Reading an antibody interface, mutation by mutation

Our starting design is an antibody Fv that sits across strands and loops of its target, a histone acetyltransferase Rv0428c-like SH3 domain-containing protein from Actinomycetes. Every structure and binding effect here is computed, not measured in a laboratory.

Target sequence: MNPGLGARLNITITPSDVGKRVTTRRRVPEGFRDAVGRLEFWRDGVLGVRKRDGTLVEIPQETLAAAKVVPG

Starting design: VH: EVQLVQSGAEVKKPGSSVKVSCKASGGTFSTSDISWVRQAPGQGLEWMGVIILIFDATNYAQKFQGRVTITADESTSTAYMELSSLRSEDTAVYYCARSESDVSGRTSWGQGTLVTVSS VL: NFMLTQPHSVSESPGKTVTISCTRSSGNIGNFSVQWYQQRPGSAPTTVIYEYKKRLSGVPDRFSGSIDSSSNSASLTISGLKTEDEADYYCQSIDLYTYQYVFGGGTKLTVL

Predicted complex (target, then binder):
Amino acid sequence: MNPGLGARLNITITPSDVGKRVTTRRRVPEGFRDAVGRLEFWRDGVLGVRKRDGTLVEIPQETLAAAKVVPG
Amino acid sequence: EVQLVQSGAEVKKPGSSVKVSCKASGGTFSTSDISWVRQAPGQGLEWMGVIILIFDATNYAQKFQGRVTITADESTSTAYMELSSLRSEDTAVYYCARSESDVSGRTSWGQGTLVTVSS
Amino acid sequence: NFMLTQPHSVSESPGKTVTISCTRSSGNIGNFSVQWYQQRPGSAPTTVIYEYKKRLSGVPDRFSGSIDSSSNSASLTISGLKTEDEADYYCQSIDLYTYQYVFGGGTKLTVL
Repeated sequence: MNPGLGARLNITITPSDVGKRVTTRRRVPEGFRDAVGRLEFWRDGVLGVRKRDGTLVEIPQETLAAAKVVPG
Repeated sequence: EVQLVQSGAEVKKPGSSVKVSCKASGGTFSTSDISWVRQAPGQGLEWMGVIILIFDATNYAQKFQGRVTITADESTSTAYMELSSLRSEDTAVYYCARSESDVSGRTSWGQGTLVTVSS
Repeated sequence: NFMLTQPHSVSESPGKTVTISCTRSSGNIGNFSVQWYQQRPGSAPTTVIYEYKKRLSGVPDRFSGSIDSSSNSASLTISGLKTEDEADYYCQSIDLYTYQYVFGGGTKLTVL
């Protein structure tokens, strides 16, 4: 579990949030990458986030640095 | 193409506060990381803090914790940095720097705002 | 947290090649992205290199970035030096877990 960035940067989503719109930030070798969209699945340690352009981003749970549910 | 336009130069007295604005155009403001970086005369770049808009989160350099506040107004695509309890050593050019959240490190810089603190 | 150490100044003749180093004091240089900024006198910084070695659009290919695990450093290399390359150069990285930005002290490049 990472300590949050500043006061509020944490992972606040769980598998029960599948179906909701989320914002995520993950660690990659180059730095950070963000994905914003519908959390379509979270199983076997992998999240699936569908961006508005239709792209599915598969995120290994261990790479998450931050995530939260967002409106809309 | 991303552009950042900052508010004009300011002259302040010790003990007062300054609030510098940074208006962004181009790109998507709501997914930006916006840092504030200052440069005292003849010195290097000194990071003050960042606002991470996608998470509505801030993080400050330890040196400025308690004196700096970074905020944003998404309706005007404008970030702000406020530095309180000003001293003469706070005389510097203050820059905003914006990176897009989906390509870390690809940074655009504002033109800078000179803040002079003198008695 | 860590520090990034750069030489205070470097100089070289037009047409030659210069390398500016950026050494990380603790932790692995390869664990975090490294950016390079150019600041000409009287101007705001501009990004030259991001994510270790990617050039920003419009930056000539004579600018390149690299890293070296054995010396725990990143480098900016400028080949075919031009007089307009005379500037201050800063490296910068981020602690990905604490989200603290760290700048090197800057290197003044003189093109003689």

Numbering runs sequentially along each chain. In CDR-H2, heavy-chain F55 rests against target L9, T23, T24, R25, A66 and A67. Heavy-chain I52 and A57 also meet target L9, and heavy-chain I54 meets target T23. Heavy-chain D33 forms a salt bridge with target R25, while heavy-chain S101 and S104 hydrogen-bond to target D34 and the target F32 backbone, respectively.

Light-chain L96, Y97 and Y99 together cover target R27, G31 and F32. Light-chain E51 forms a salt bridge with target R33, which also lies near the like charge of light-chain K54. This is our first working design.

What happens if we combine heavy-chain S to H at position 101 and D to Q at position 102 with light-chain E to Y at position 51 and L to W at position 96?

Result: The modelled interface deteriorates sharply, and no reliable pose emerges. The mutations remove the serine bonded to target D34 and the glutamate paired with target R33, and add bulk beside target G31 and F32. Any of these could matter, so none can be blamed alone.

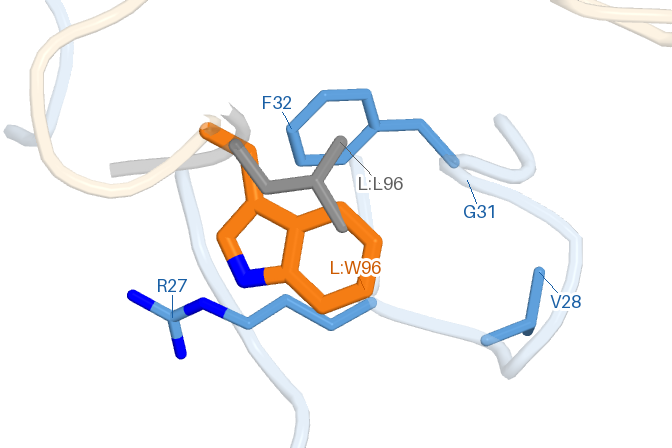
Light-chain L to W at position 96, old side chain gray and new orange, with target R27, V28, G31 and F32 in blue. The close-ups each come from a single predicted structure, whose polar contacts are dashed; the discussion ignores those that don't recur across predictions.

What about light-chain T to S at position 98, in CDR-L3?

Result: Predicted binding is essentially unchanged, and the working design stays. Neither residue makes lasting contact with the target, which probably explains why losing a methyl group matters so little.

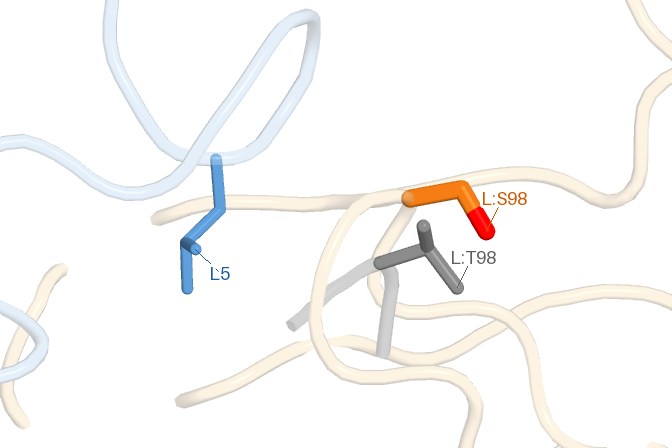
Light-chain T to S at position 98, with target L5.

Next door, how does light-chain Y to R at position 99 fare?

Result: This design is expected to be a much weaker binder. The tyrosine lies against target F32, whereas the arginine design cannot be placed with confidence. A positive charge plausibly suits this aromatic neighbour less well, especially with target arginines nearby.

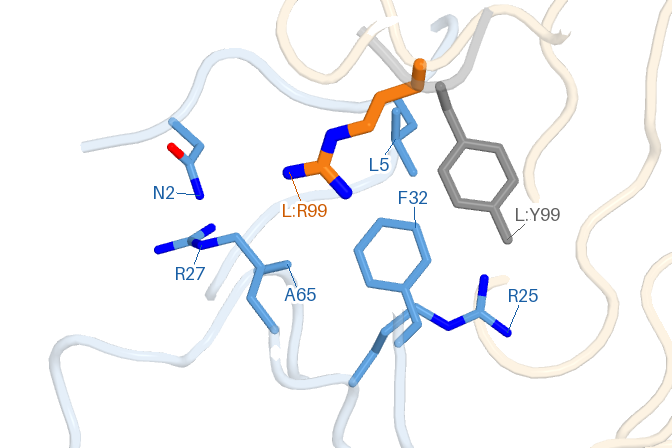
Light-chain Y to R at position 99, laid onto the earlier pose, with target R25, R27 and F32.

Turning to CDR-H2, what does heavy-chain F to Q at position 55 do?

Result: The design underperforms in silico, and its pose is uncertain. Phenylalanine spreads its ring over target L9 and the strands carrying T23 and A66. A smaller, polar amide probably cannot replace that packing.

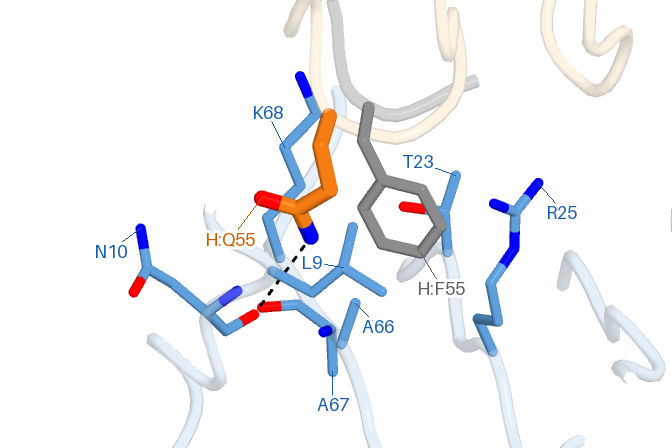
Heavy-chain F to Q at position 55, with target L9, T23, R25 and A66.

How about heavy-chain T to K at position 58, D to Q at position 102 and S to W at position 104, plus light-chain Y to Q at position 99?

Result: The modelled interaction gets weaker. Heavy-chain W104 still touches target F32 but loses serine's hydrogen bond to its backbone. Light-chain Q99 contacts target L9 as well as F32, and heavy-chain positions 58 and 102 remain peripheral. The lost bond and the lost tyrosine ring are both possible causes.

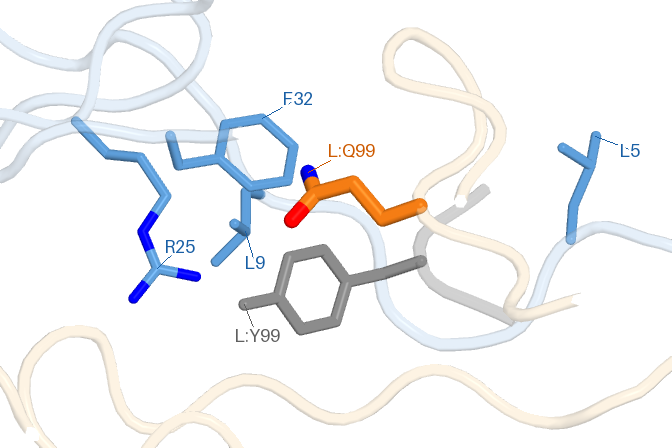
Light-chain Y to Q at position 99, with target L5, L9, R25 and F32.

What would you expect from heavy-chain F to M at position 55?

Result: It is predicted to destabilize the complex. Of the ring's target contacts, methionine keeps only A66. The pose shifts: light-chain F32 gains contact with target G31 and F32, but heavy-chain A57 leaves target L9, and light-chain L96 and Y97 leave target G31 and R27, respectively. Being hydrophobic seems insufficient without the ring's shape.

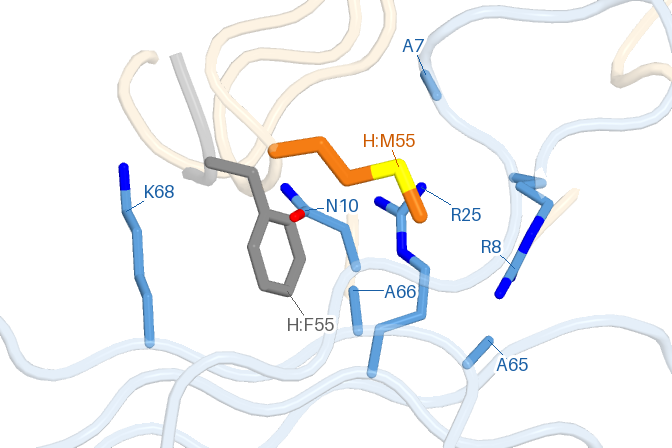
Heavy-chain F to M at position 55, with target R25, A65, A66 and K68.

And heavy-chain F to R at position 55?

Result: The design underperforms badly in silico and has no dependable pose. Arginine replaces the well-packed ring with a positive charge beside target R25, so repulsion may compound the lost packing. We still work from the starting design.

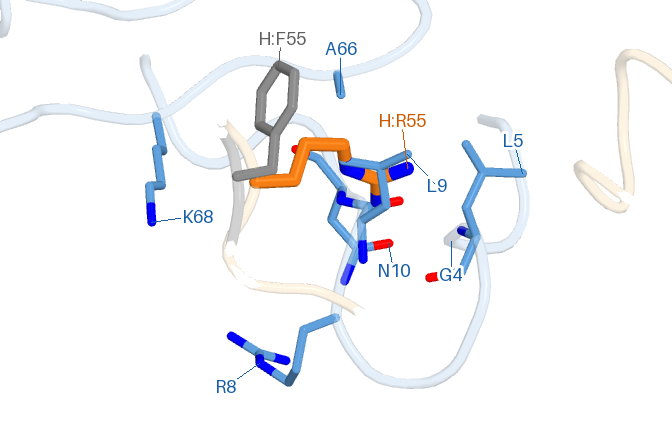
Heavy-chain F to R at position 55, laid onto the earlier pose, with target R8, L9, A66 and K68.

What follows from heavy-chain T to L at position 58, S to A at position 101 and V to I at position 103, together with light-chain Y to F at position 99?

Result: The modelled interface improves, and all four mutations enter the working design. Light-chain F99 reaches target L9 and A65 as well as F32. Heavy-chain A101 gives up the hydrogen bond to target D34, heavy-chain L58 only grazes target A7, and heavy-chain I103 makes no lasting contact. We cannot assign the gain to one mutation.

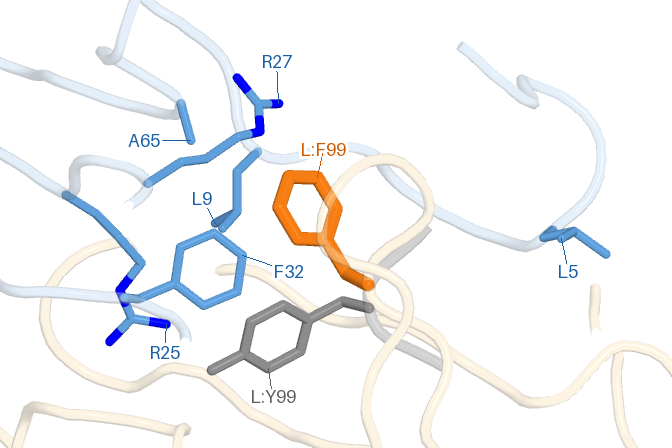
Light-chain Y to F at position 99, with target L9, F32 and A65.

What if we reverse just one of those, with light-chain F to Y at position 99?

Result: The design performs about equally in silico, so phenylalanine stays. Tyrosine keeps target L9 and F32 but loses A65, while the heavy-chain I54 backbone gains a hydrogen bond to target K68. Either ring seems acceptable, so removing the hydroxyl is unlikely to explain the previous gain by itself.

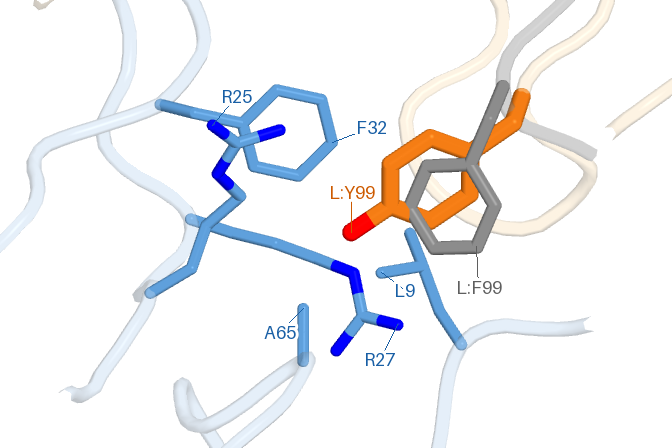
Light-chain F to Y at position 99, with target L9, R25, F32 and A65.

Where do we land with heavy-chain F to Q at position 55 and S to R at position 104, plus light-chain Y to E at position 97 and Q to R at position 100?

Result: A much weaker binder is expected, with no trustworthy pose. The rings lost at heavy-chain 55 and light-chain 97 cover the target's L9 patch and R27, whereas the other two replaced residues make little or no contact. The position 55 mutation, already unfavorable alone, probably contributes.

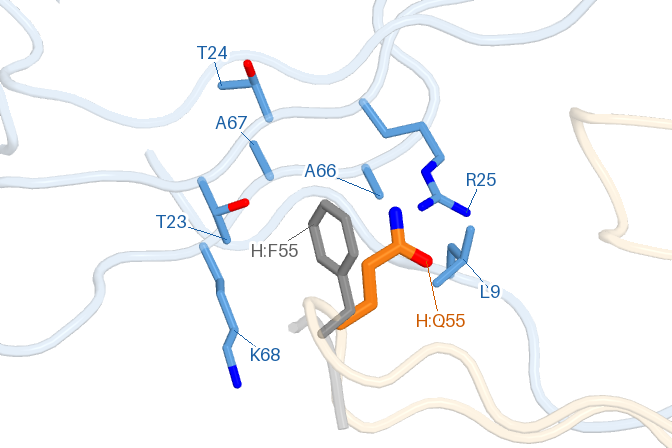
Heavy-chain F to Q at position 55, laid onto the earlier pose, with target L9, T23, R25 and A66.

In CDR-L1, what comes of light-chain S to G at position 33?

Result: The mutation is predicted to stabilize the complex, and it joins the working design. Serine only brushes the target loop from P29 to G31. Glycine makes a backbone-to-backbone hydrogen bond with target P29, and light-chain Y52 gains a bond to that residue's backbone too. Removing the side chain may let the loop approach more closely.

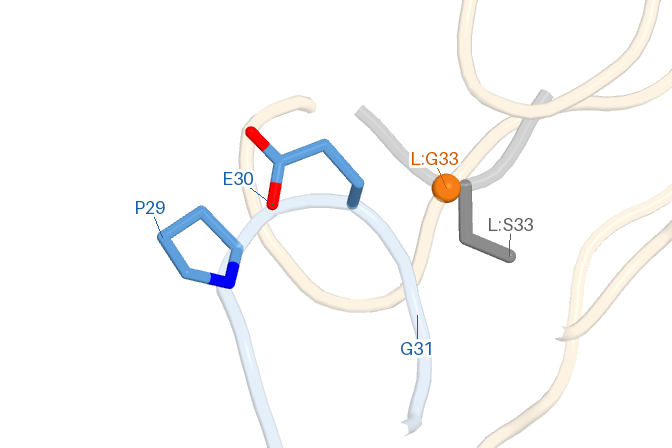
Light-chain S to G at position 33, with target P29, E30 and G31.

How does the complex respond to light-chain F to K at position 99?

Result: The modelled interaction gets far weaker. The ring against target L9 and A65 is gone, and the binder has no convincing placement. As with arginine, this largely nonpolar site appears to reject a positive charge.

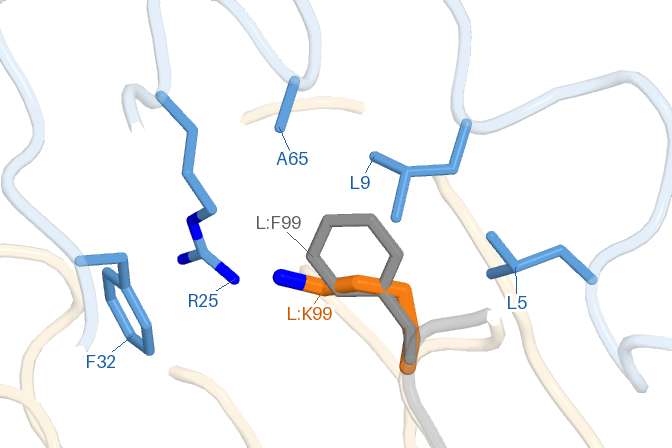
Light-chain F to K at position 99, laid onto the earlier pose, with target L9, R25, F32 and A65.

In the same loop, what about light-chain Y to S at position 97?

Result: The modelled interface deteriorates. Tyrosine lies against target R27, while serine seems too short to reach it. Light-chain Y52 and L96 also lose hydrogen bonds to the target, and new contacts from light-chain F32 and G33 apparently do not compensate.

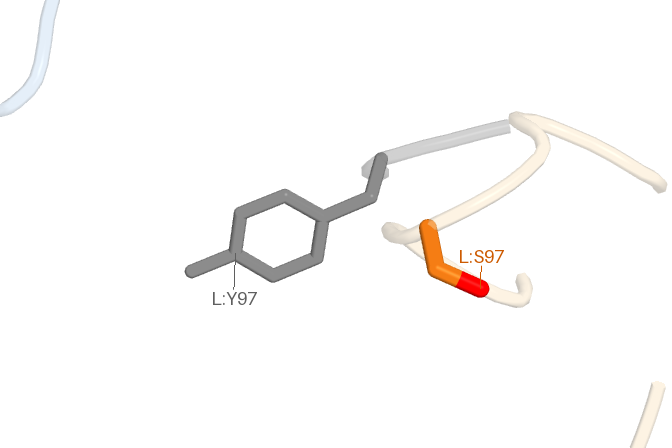
Light-chain Y to S at position 97, with the old binder laid onto the new pose and no target residue close enough to draw.

Back in CDR-H2, what is the effect of heavy-chain I to L at position 54?

Result: This design outperforms the working design in silico and replaces it. Leucine keeps the contact with target T23 and adds target D34 and V36, while heavy-chain L58 settles against target G6. The two side chains are isomers, so branching farther from the backbone probably fits these strands better.

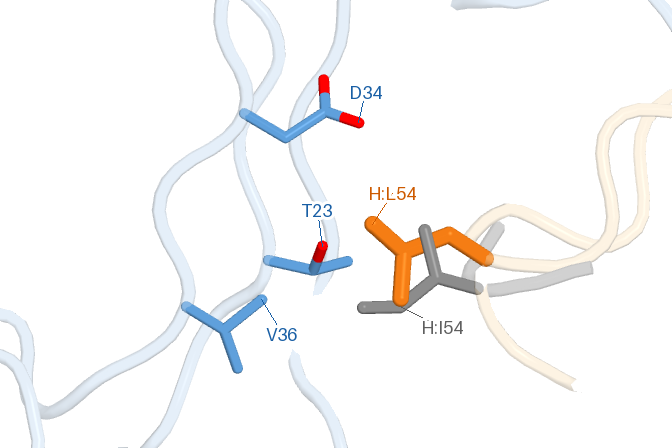
Heavy-chain I to L at position 54, with target T23, D34 and V36.

What do we get from heavy-chain L to T at position 58 and T to L at position 107, with light-chain F to Y at position 99 and Y to S at position 101?

Result: The combination is expected to be a weaker binder. Heavy-chain T58 keeps its backbone bond with target A7 but loses the packing against G6, and the salt bridge from heavy-chain D56 to target K68 disappears. Light-chain Y99 trades target A65 for R25 and F32. Heavy-chain 107 and light-chain 101 have no persistent target contact, though indirect effects are possible. The cause remains unresolved.

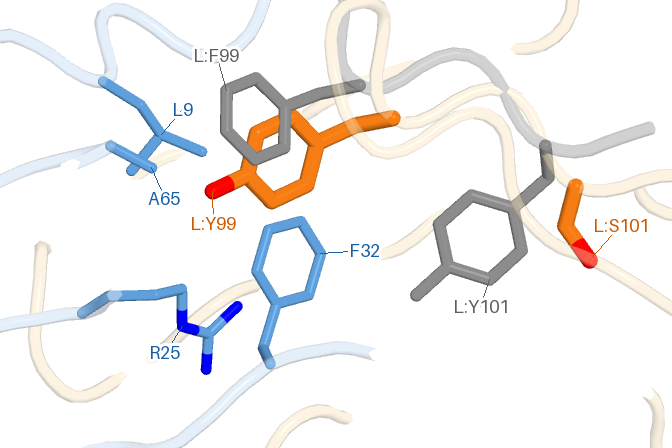
Light-chain F to Y at position 99 and Y to S at position 101, with target L9, R25, F32 and A65.

What happens with light-chain G to D at position 33?

Result: It is predicted to destabilize the complex greatly. In the current working design, glycine only skims target P29 to G31. Aspartate presses against target G31, but light-chain Y52 loses its hold on target P29 and E30, and heavy-chain L58 loses its bond to target A7. Crowding, perhaps with repulsion from target E30, would fit glycine also doing better than serine.

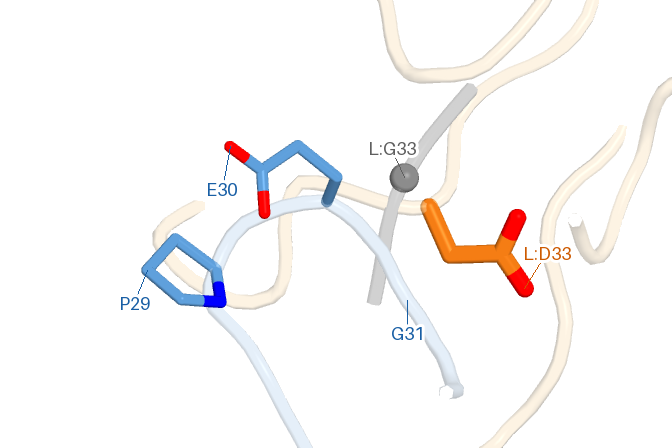
Light-chain G to D at position 33, with target P29, E30 and G31.

The best design overall therefore carries heavy-chain L54, L58, A101 and I103 with light-chain G33 and F99. It is expected to be a much stronger binder than the start, and its interface is modelled with confidence.

Final design: VH: EVQLVQSGAEVKKPGSSVKVSCKASGGTFSTSDISWVRQAPGQGLEWMGVIILLFDALNYAQKFQGRVTITADESTSTAYMELSSLRSEDTAVYYCARSEADISGRTSWGQGTLVTVSS VL: NFMLTQPHSVSESPGKTVTISCTRSSGNIGNFGVQWYQQRPGSAPTTVIYEYKKRLSGVPDRFSGSIDSSSNSASLTISGLKTEDEADYYCQSIDLYTFQYVFGGGTKLTVL

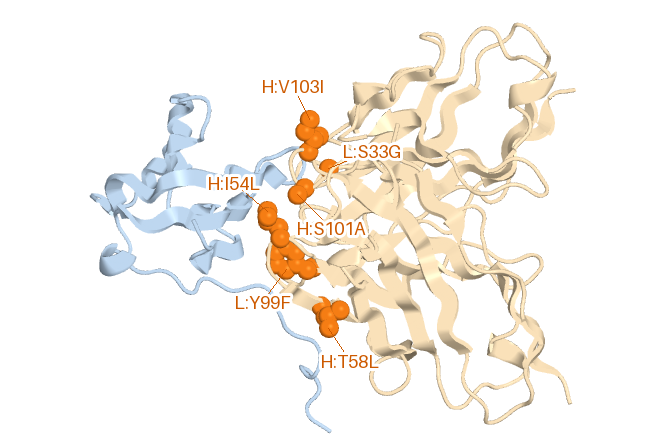
The whole final complex, target pale blue and binder pale orange, with side chains that differ from the start as orange spheres.

So what does this target want? On the heavy chain, the predictions favor a hydrophobic CDR-H2: phenylalanine at 55 over target L9 and the adjoining strands, and leucine at 54 reaching target T23, D34 and V36. Leucine at 58 may help, though it is never tested alone. On the light chain, they favor phenylalanine or tyrosine at 99, tyrosine at 97 against target R27, and glycine at 33 beside the target's P29 loop. The best model also has salt bridges from heavy-chain D33 and D56 and light-chain E51 to target R25, K68 and R33, respectively, although their individual worth is untested.

The predictions argue against glutamine, methionine or arginine at heavy-chain 55, a positive charge at light-chain 99, shortening light-chain 97 to serine, and placing aspartate at light-chain 33, where the target loop appears to need room.